# Reading a minibinder interface, substitution by substitution

The starting design is a helical minibinder of 67 residues. It lies against the strands and neighbouring loops of its target, a glyoxalase/fosfomycin resistance/dioxygenase domain-containing protein from the Bacteroidota/Chlorobiota group.

Target sequence: MFANNSKESTSEIEAFSISLNVKDVAASKAFYEKLGFSALDGQGGVEQKWLIMQNGKAKVGLFQGFFPQNTITINPKDARSMFKGATDSGLKATFSTGMDKSEGPASFTLLDPDGNSILIDQHK

Starting design: GEEELEAYLKERFPPEDAREILEFVREQGLDPEAALQFFKKMGIKYKAYFGLAKLKLYLHQYVKANQ

Modelled complex:
Amino acid sequence: MFANNSKESTSEIEAFSISLNVKDVAASKAFYEKLGFSALDGQGGVEQKWLIMQNGKAKVGLFQGFFPQNTITINPKDARSMFKGATDSGLKATFSTGMDKSEGPASFTLLDPDGNSILIDQHK
Amino acid sequence: GEEELEAYLKERFPPEDAREILEFVREQGLDPEAALQFFKKMGIKYKAYFGLAKLKLYLHQYVKANQ
Repeated sequence: MFANNSKESTSEIEAFSISLNVKDVAASKAFYEKLGFSALDGQGGVEQKWLIMQNGKAKVGLFQGFFPQNTITINPKDARSMFKGATDSGLKATFSTGMDKSEGPASFTLLDPDGNSILIDQHK
Repeated sequence: GEEELEAYLKERFPPEDAREILEFVREQGLDPEAALQFFKKMGIKYKAYFGLAKLKLYLHQYVKANQ
């Protein structure tokens, strides 16, 4: 029998990061620089009101005025399998994109039981 | 309105991305004028933006916070 086990409705996670809602991206940039983070070149900037800070394997996104809450980002190999497992278990996505296609980019969003925002995002 | 948003996106994004953003706005029932203000306020350009998934998430959150 089947087969419908939780591993077939999940995915390996390739990356994890957090996107922070900040009031002043320049001030936040300076803060993380004191912790040894550096802004990634060619991605956003203070003038664009967003940027990605990195130190080793840690990535912290800083976003000024884009959204009201912080967001956990998870990059799976297979967002569609995660989506099926989540919905079969009774979780409700805030919205989803690309679930009607068999391959390529796909994403969906959740709120955890405490209202924290989660983005599941498959790039390819 | 929606016509102005469509024109704005077509001038600044590849056609397929503009179409995908417009479809998202329609599918989620987002106010097109609020969506236009998001893009104008943030000055987002294709080469400098943080990807379609995060763009859709932030657009959705922005419009819902300002409706």

The binder's helix 4 supplies most of the interface: Leu57 rests on target Phe95, Thr109 and Leu119, while Tyr58 hydrogen-bonds to target Ser19. Helix 3 covers target Phe66, and the loop residue Phe50 meets target Trp50 and Phe63.

Computation, rather than experiment, supplies every structure and binding verdict here. Each trial alters the parent, meaning the best design so far. Residues belong to the binder unless marked as the target's.

## Trial 1: L57G

Relative to the parent, is L57G a tighter or a looser binder?

Result: Neither; predicted affinity is about the same. Glycine gives up leucine's packing against target Thr109 and Leu119 and only grazes target Phe95, so that packing appears dispensable here. The parent stays.

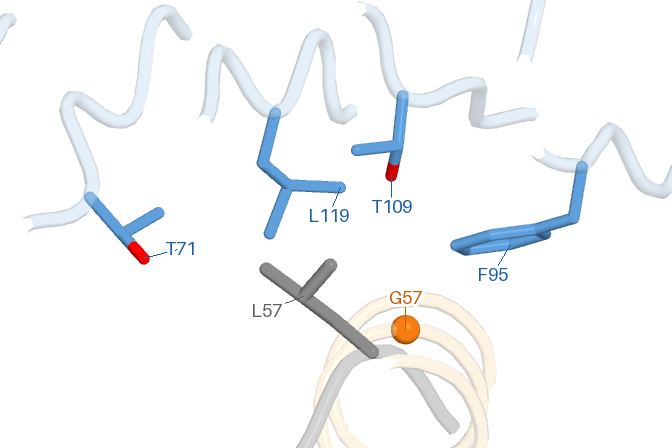
L57G beside target Phe95, Thr109 and Leu119, with the old side chain in gray, the new in orange and target residues in blue. These views use one predicted model apiece and draw its polar contacts as dashes; some don't hold up in repeat predictions, and the text doesn't count them.

## Trial 2: L57F

Does L57F tend to improve or spoil binding?

Result: It seems to do neither in the prediction. Phenylalanine keeps leucine's partners and also reaches target Thr71, but the added hydrophobic surface brings no evident benefit. Leucine stays.

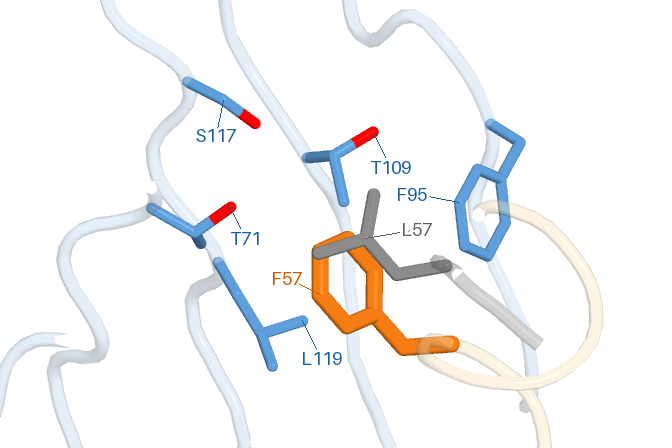
L57F among target Thr71, Phe95, Thr109 and Leu119.

## Trial 3: Y49D

If the parent acquires Y49D, which way does binding move?

Result: Sharply upward, by prediction. This loop tyrosine has no steady target contact, and aspartate merely brushes target Gln43. Elsewhere, Gln61 settles against target Gln69. These small changes do not explain so large a gain. Y49D is carried forward.

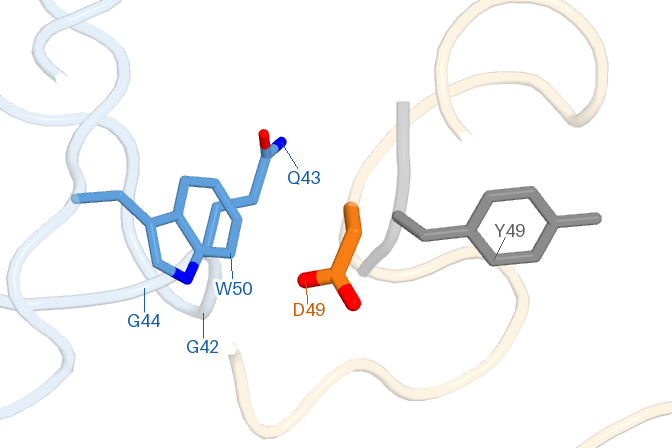
Y49D near target Gln43 and Trp50, with the old binder laid onto the new pose.

## Trial 4: K41R + G51S

Does K41R + G51S bind more tightly or more loosely than the parent?

Result: More tightly, as modelled. In helix 3, arginine stays on target Phe66 but lacks lysine's hydrogen bond to the target Gly65 backbone. In the loop, Ser51 hydrogen-bonds to target Asp121 where glycine offered no steady contact, and Asp49 now meets target Leu40. The new hydroxyl may help, though neither substitution is tested alone. Both are kept.

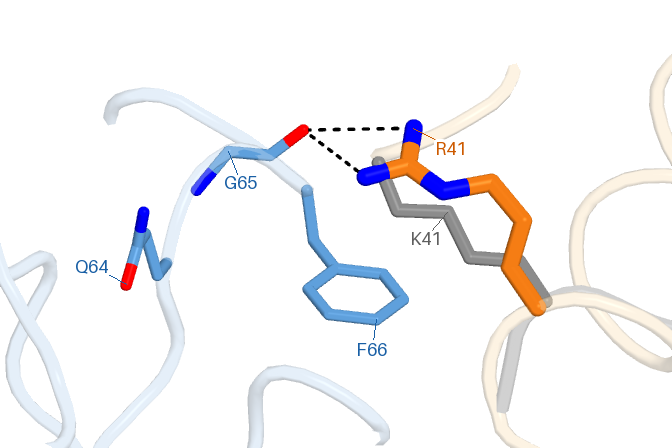
K41R beside target Gly65 and Phe66.

## Trial 5: L57N

Would you expect L57N to improve binding or spoil it?

Result: Neither, according to the prediction. Asparagine keeps target Leu119, leaves target Phe95 and hydrogen-bonds to target Thr109 and Ser117. Gln61 loses its own bond to that serine, while packing grows around target Phe67 and Pro68. Gains and losses may cancel, and the parent stands.

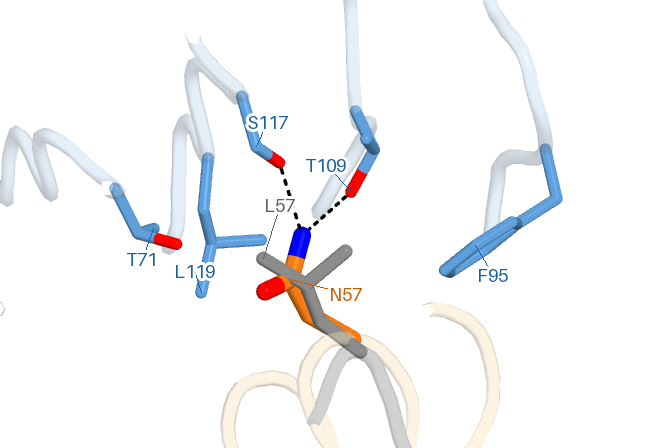
L57N with target Thr109, Ser117 and Leu119.

## Trial 6: Y58I + Y62E

Suppose the parent takes on Y58I + Y62E: where does binding go?

Result: Steeply downward, in the model. Isoleucine retains aromatic neighbours but cannot make tyrosine's hydrogen bond to target Ser19. Further along helix 4, glutamate nearly loses the contact Tyr62 has with target Phe66. The pose shifts, giving Glu23 a salt bridge to target Lys101 while Arg41, Met42 and Asp49 lose packing. Either tyrosine may help seat the binder, and both stay.

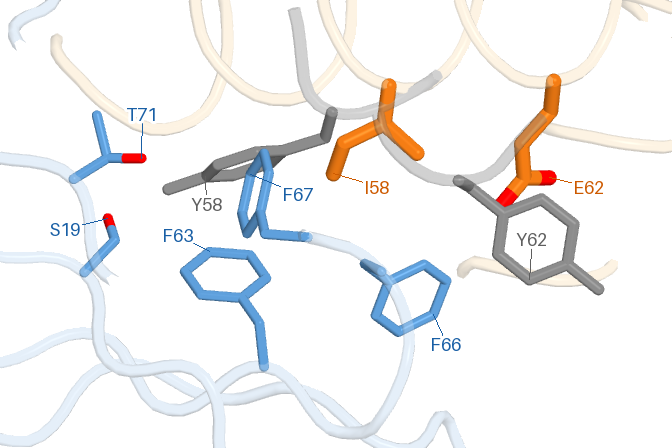
Y58I + Y62E near target Ser19, Phe63, Phe66 and Phe67.

## Trial 7: A48S + K54E

Is A48S + K54E tighter or looser than the parent?

Result: Tighter, by prediction. Ser48 grazes target Gln43 from the loop, where alanine has no steady contact. In helix 4, Glu54 keeps target Leu119 but loses lysine's hydrogen bonds to target Ser17 and Thr73, and sits near the like-charged target Asp121. Tyr58 gains packing on target Thr71, yet the contacts do not readily explain the improvement. Both substitutions join the parent.

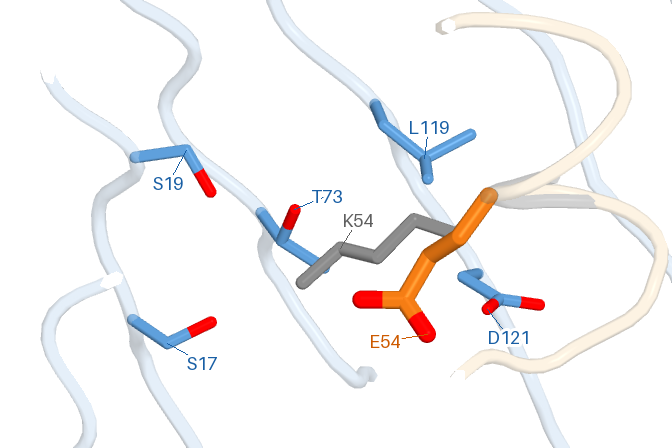
K54E among target Ser17, Thr73, Leu119 and Asp121.

## Trial 8: I44N + L57R

Is I44N + L57R likely to help or harm binding?

Result: It harms predicted binding severely. In the parent, the loop residue Ile44 skims target Gln43 and Trp50, and Leu57 lies on target Phe95, Thr109 and Leu119. The variant cannot be placed reliably, so its contacts are unknown. A long, charged arginine may suit that largely nonpolar patch poorly. The pair is dropped.

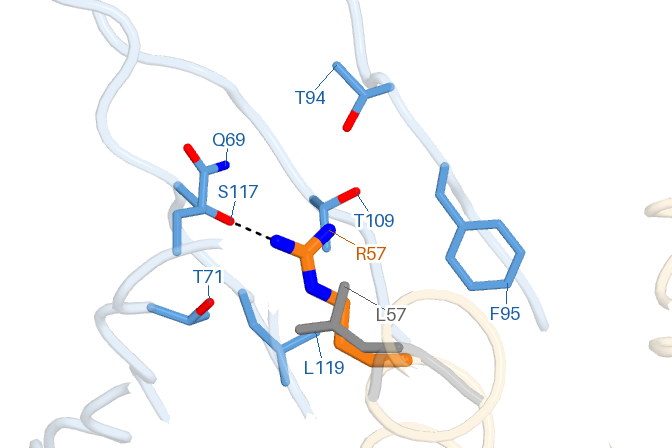
L57R with target Phe95, Thr109 and Leu119.

## Trial 9: R41I + Q61W

With R41I + Q61W, which direction would binding take?

Result: Far downward, as computed. In the current parent, Arg41 does hydrogen-bond to the target Gly65 backbone, which isoleucine's side chain cannot do. In helix 4, Trp61 adds packing on target Pro68 and Leu111 but loses glutamine's bond to target Ser117. Extra bulk apparently fails to replace these polar contacts. Neither is kept.

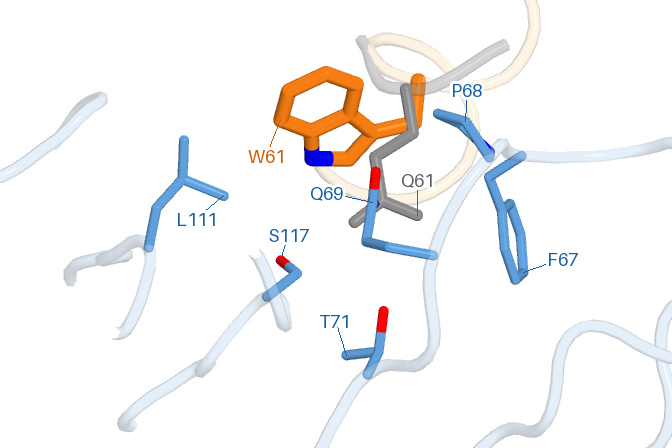
Q61W near target Phe67, Pro68, Leu111 and Ser117.

## Trial 10: R41Y + G43T

Does R41Y + G43T tighten or loosen the parent's hold?

Result: The predicted hold is much looser. Tyrosine still lies on target Phe66 but lacks arginine's bond to target Gly65. Thr43 trades a faint contact with target Gln43 for one with target Gln48. The lost bond or the loss of a flexible loop glycine could be responsible. The parent stays.

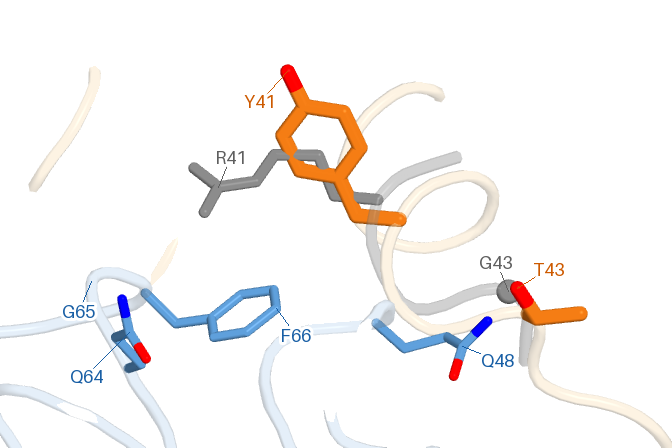
R41Y + G43T beside target Gln48, Gly65 and Phe66.

## Trial 11: I44N + H60Y

Can you tell whether I44N + H60Y improves or spoils binding?

Result: It seems to do neither in the model. Asn44, like isoleucine, only skims the target. In helix 4, Tyr60 preserves histidine's contact with target Phe95 and adds target Thr94, suggesting that either ring serves. The parent is unchanged.

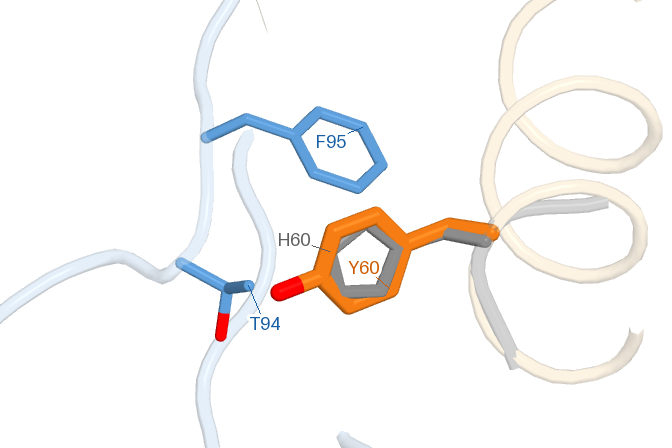
H60Y beside target Thr94 and Phe95.

## Trial 12: E54Y + K56Y

If helix 4 acquires E54Y + K56Y, where does binding head?

Result: Far downward, by prediction. In the parent, Glu54 touches target Leu119, while Lys56 rests on target Phe95 and hydrogen-bonds to target Thr97. No dependable pose emerges for the variant. The bulky rings may crowd the interface, but neither can be singled out. Both are discarded.

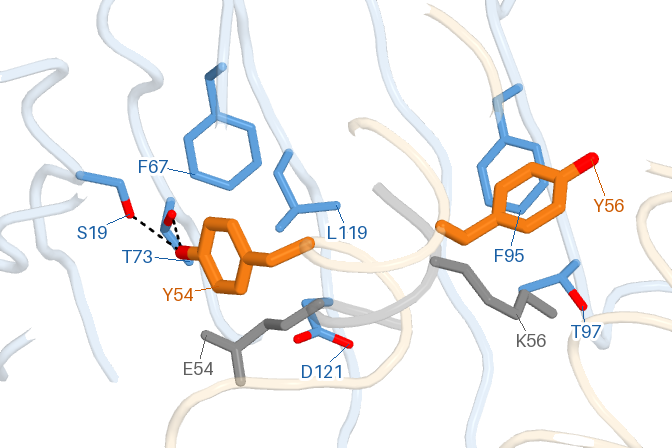
E54Y + K56Y with target Phe95, Thr97, Leu119 and Asp121.

## Trial 13: Q28E

Is Q28E a tighter or a looser binder?

Result: Neither; computed affinity roughly matches the parent's. This helix 2 glutamine only brushes target Thr94 and Phe95, and glutamate brushes just the latter. The position seems too peripheral for the charge to matter. Glutamine stays.

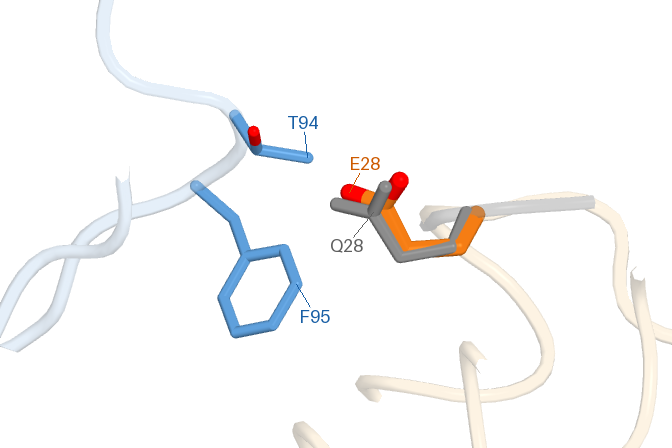
Q28E near target Thr94 and Phe95.

## Trial 14: L57F + H60A

Does L57F + H60A tend to improve or spoil binding?

Result: It spoils predicted binding badly. Both positions let go of target Phe95: Phe57 gains target Thr71 and Ser117 instead, and Ala60 makes no lasting contact. Tyr58 also loses target Phe63. L57F alone is neutral in an earlier parent, so suspicion falls on the missing histidine ring or on the combination. Neither is kept.

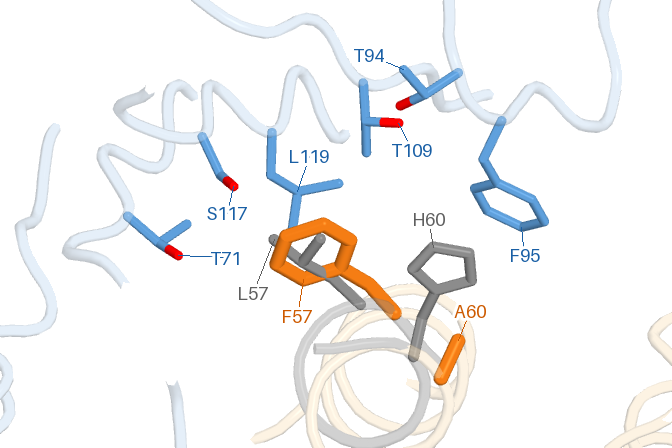
L57F + H60A among target Thr71, Phe95, Thr109 and Ser117.

## Trial 15: F39L

Imagine the parent with F39L: which way does binding move?

Result: Downward, in the prediction. Neither side chain steadily touches the target from this helix 3 position. Yet Tyr58 loses target Thr71 and Gln61 loses target Phe67 and Gln69, while other residues gain packing nearby. Phe39 may therefore support the binder's own shape, and it stays.

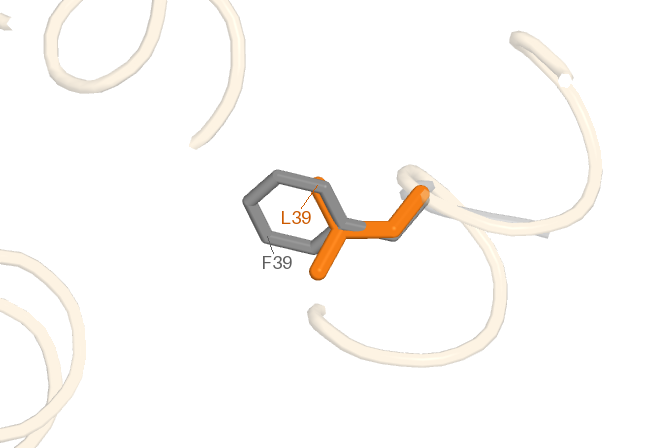
F39L, with no target residue close enough to be drawn.

## Trial 16: R41W + Y58I

Against the parent, is R41W + Y58I tighter or looser?

Result: Much looser, as modelled. Tryptophan keeps target Phe66 without arginine's bond to target Gly65. Isoleucine keeps target Phe63 and Phe67 but loses tyrosine's hold on target Ser19 and Thr71. Again, hydrophobic contact seems a poor replacement for packing combined with hydrogen bonds. The parent stands.

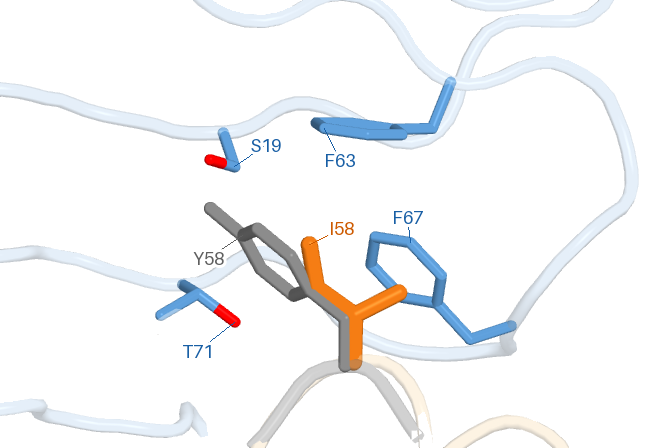
Y58I among target Ser19, Phe63, Phe67 and Thr71.

## Trial 17: I44N

Does I44N alone help or harm binding?

Result: Neither, by prediction. The faint contacts with target Gln43 and Trp50 fade, and Phe38 gains target Phe66. Because trial 8 shares this parent, its collapse points to L57R, alone or in combination. Isoleucine stays.

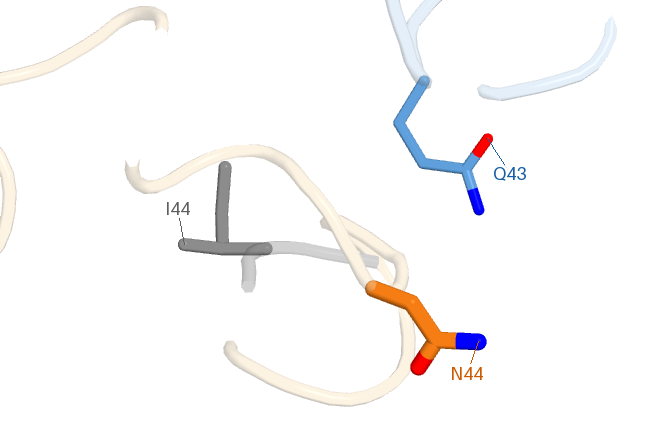
I44N near target Gln43, with the old binder laid onto the new pose.

## Trial 18: M42L + Q61H

Should the parent acquire M42L + Q61H, where would binding go?

Result: Probably nowhere; the prediction stays flat. In helix 3, leucine keeps methionine's packing and backbone hydrogen bond with target Trp50 but loses target Phe63 and Phe66. Histidine preserves glutamine's bond to target Ser117 and adds one to target Gln69. The changes may be individually mild or may offset each other. The parent stays.

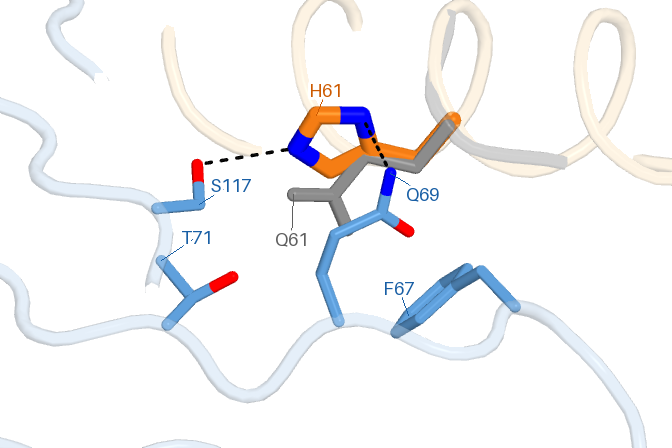
Q61H beside target Phe67, Gln69 and Ser117.

## What this target wants from a binder

The best design carries A48S + Y49D + G51S + K54E + K41R. It is predicted to bind far better than the start, and its interface is modelled with confidence.

Final design: GEEELEAYLKERFPPEDAREILEFVREQGLDPEAALQFFKRMGIKYKSDFSLAELKLYLHQYVKANQ

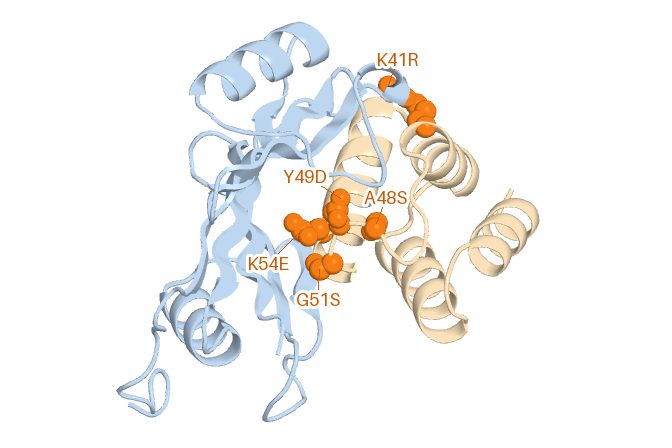
The whole final complex, with the target in pale blue, the binder in pale orange and side chains that differ from the start as orange spheres.

The predictions favor side chains that both pack and hydrogen-bond around target Phe63, Phe66 and Phe67. Tyr58 bonds to target Ser19, Arg41 to the target Gly65 backbone, and glutamine or histidine at 61 to target Ser117. Phe50 and Met42 cover target Trp50. At target Phe95, a ring at 60 appears useful, with Lys56 alongside, while position 57 accepts leucine, glycine, phenylalanine or asparagine.

They also favor small polar residues in the loop before helix 4. The clearest case is Asp49; Ser48 and Ser51, like Glu54 in the helix, improve predicted binding only as tested in pairs.

The predictions argue against trimming Phe39 to leucine, even though it has no steady target contact. On the less certain evidence of paired substitutions, they also discourage hydrophobic replacements at 41, arginine at 57, isoleucine at 58, alanine at 60, tryptophan at 61, and tyrosines at 54 and 56 together.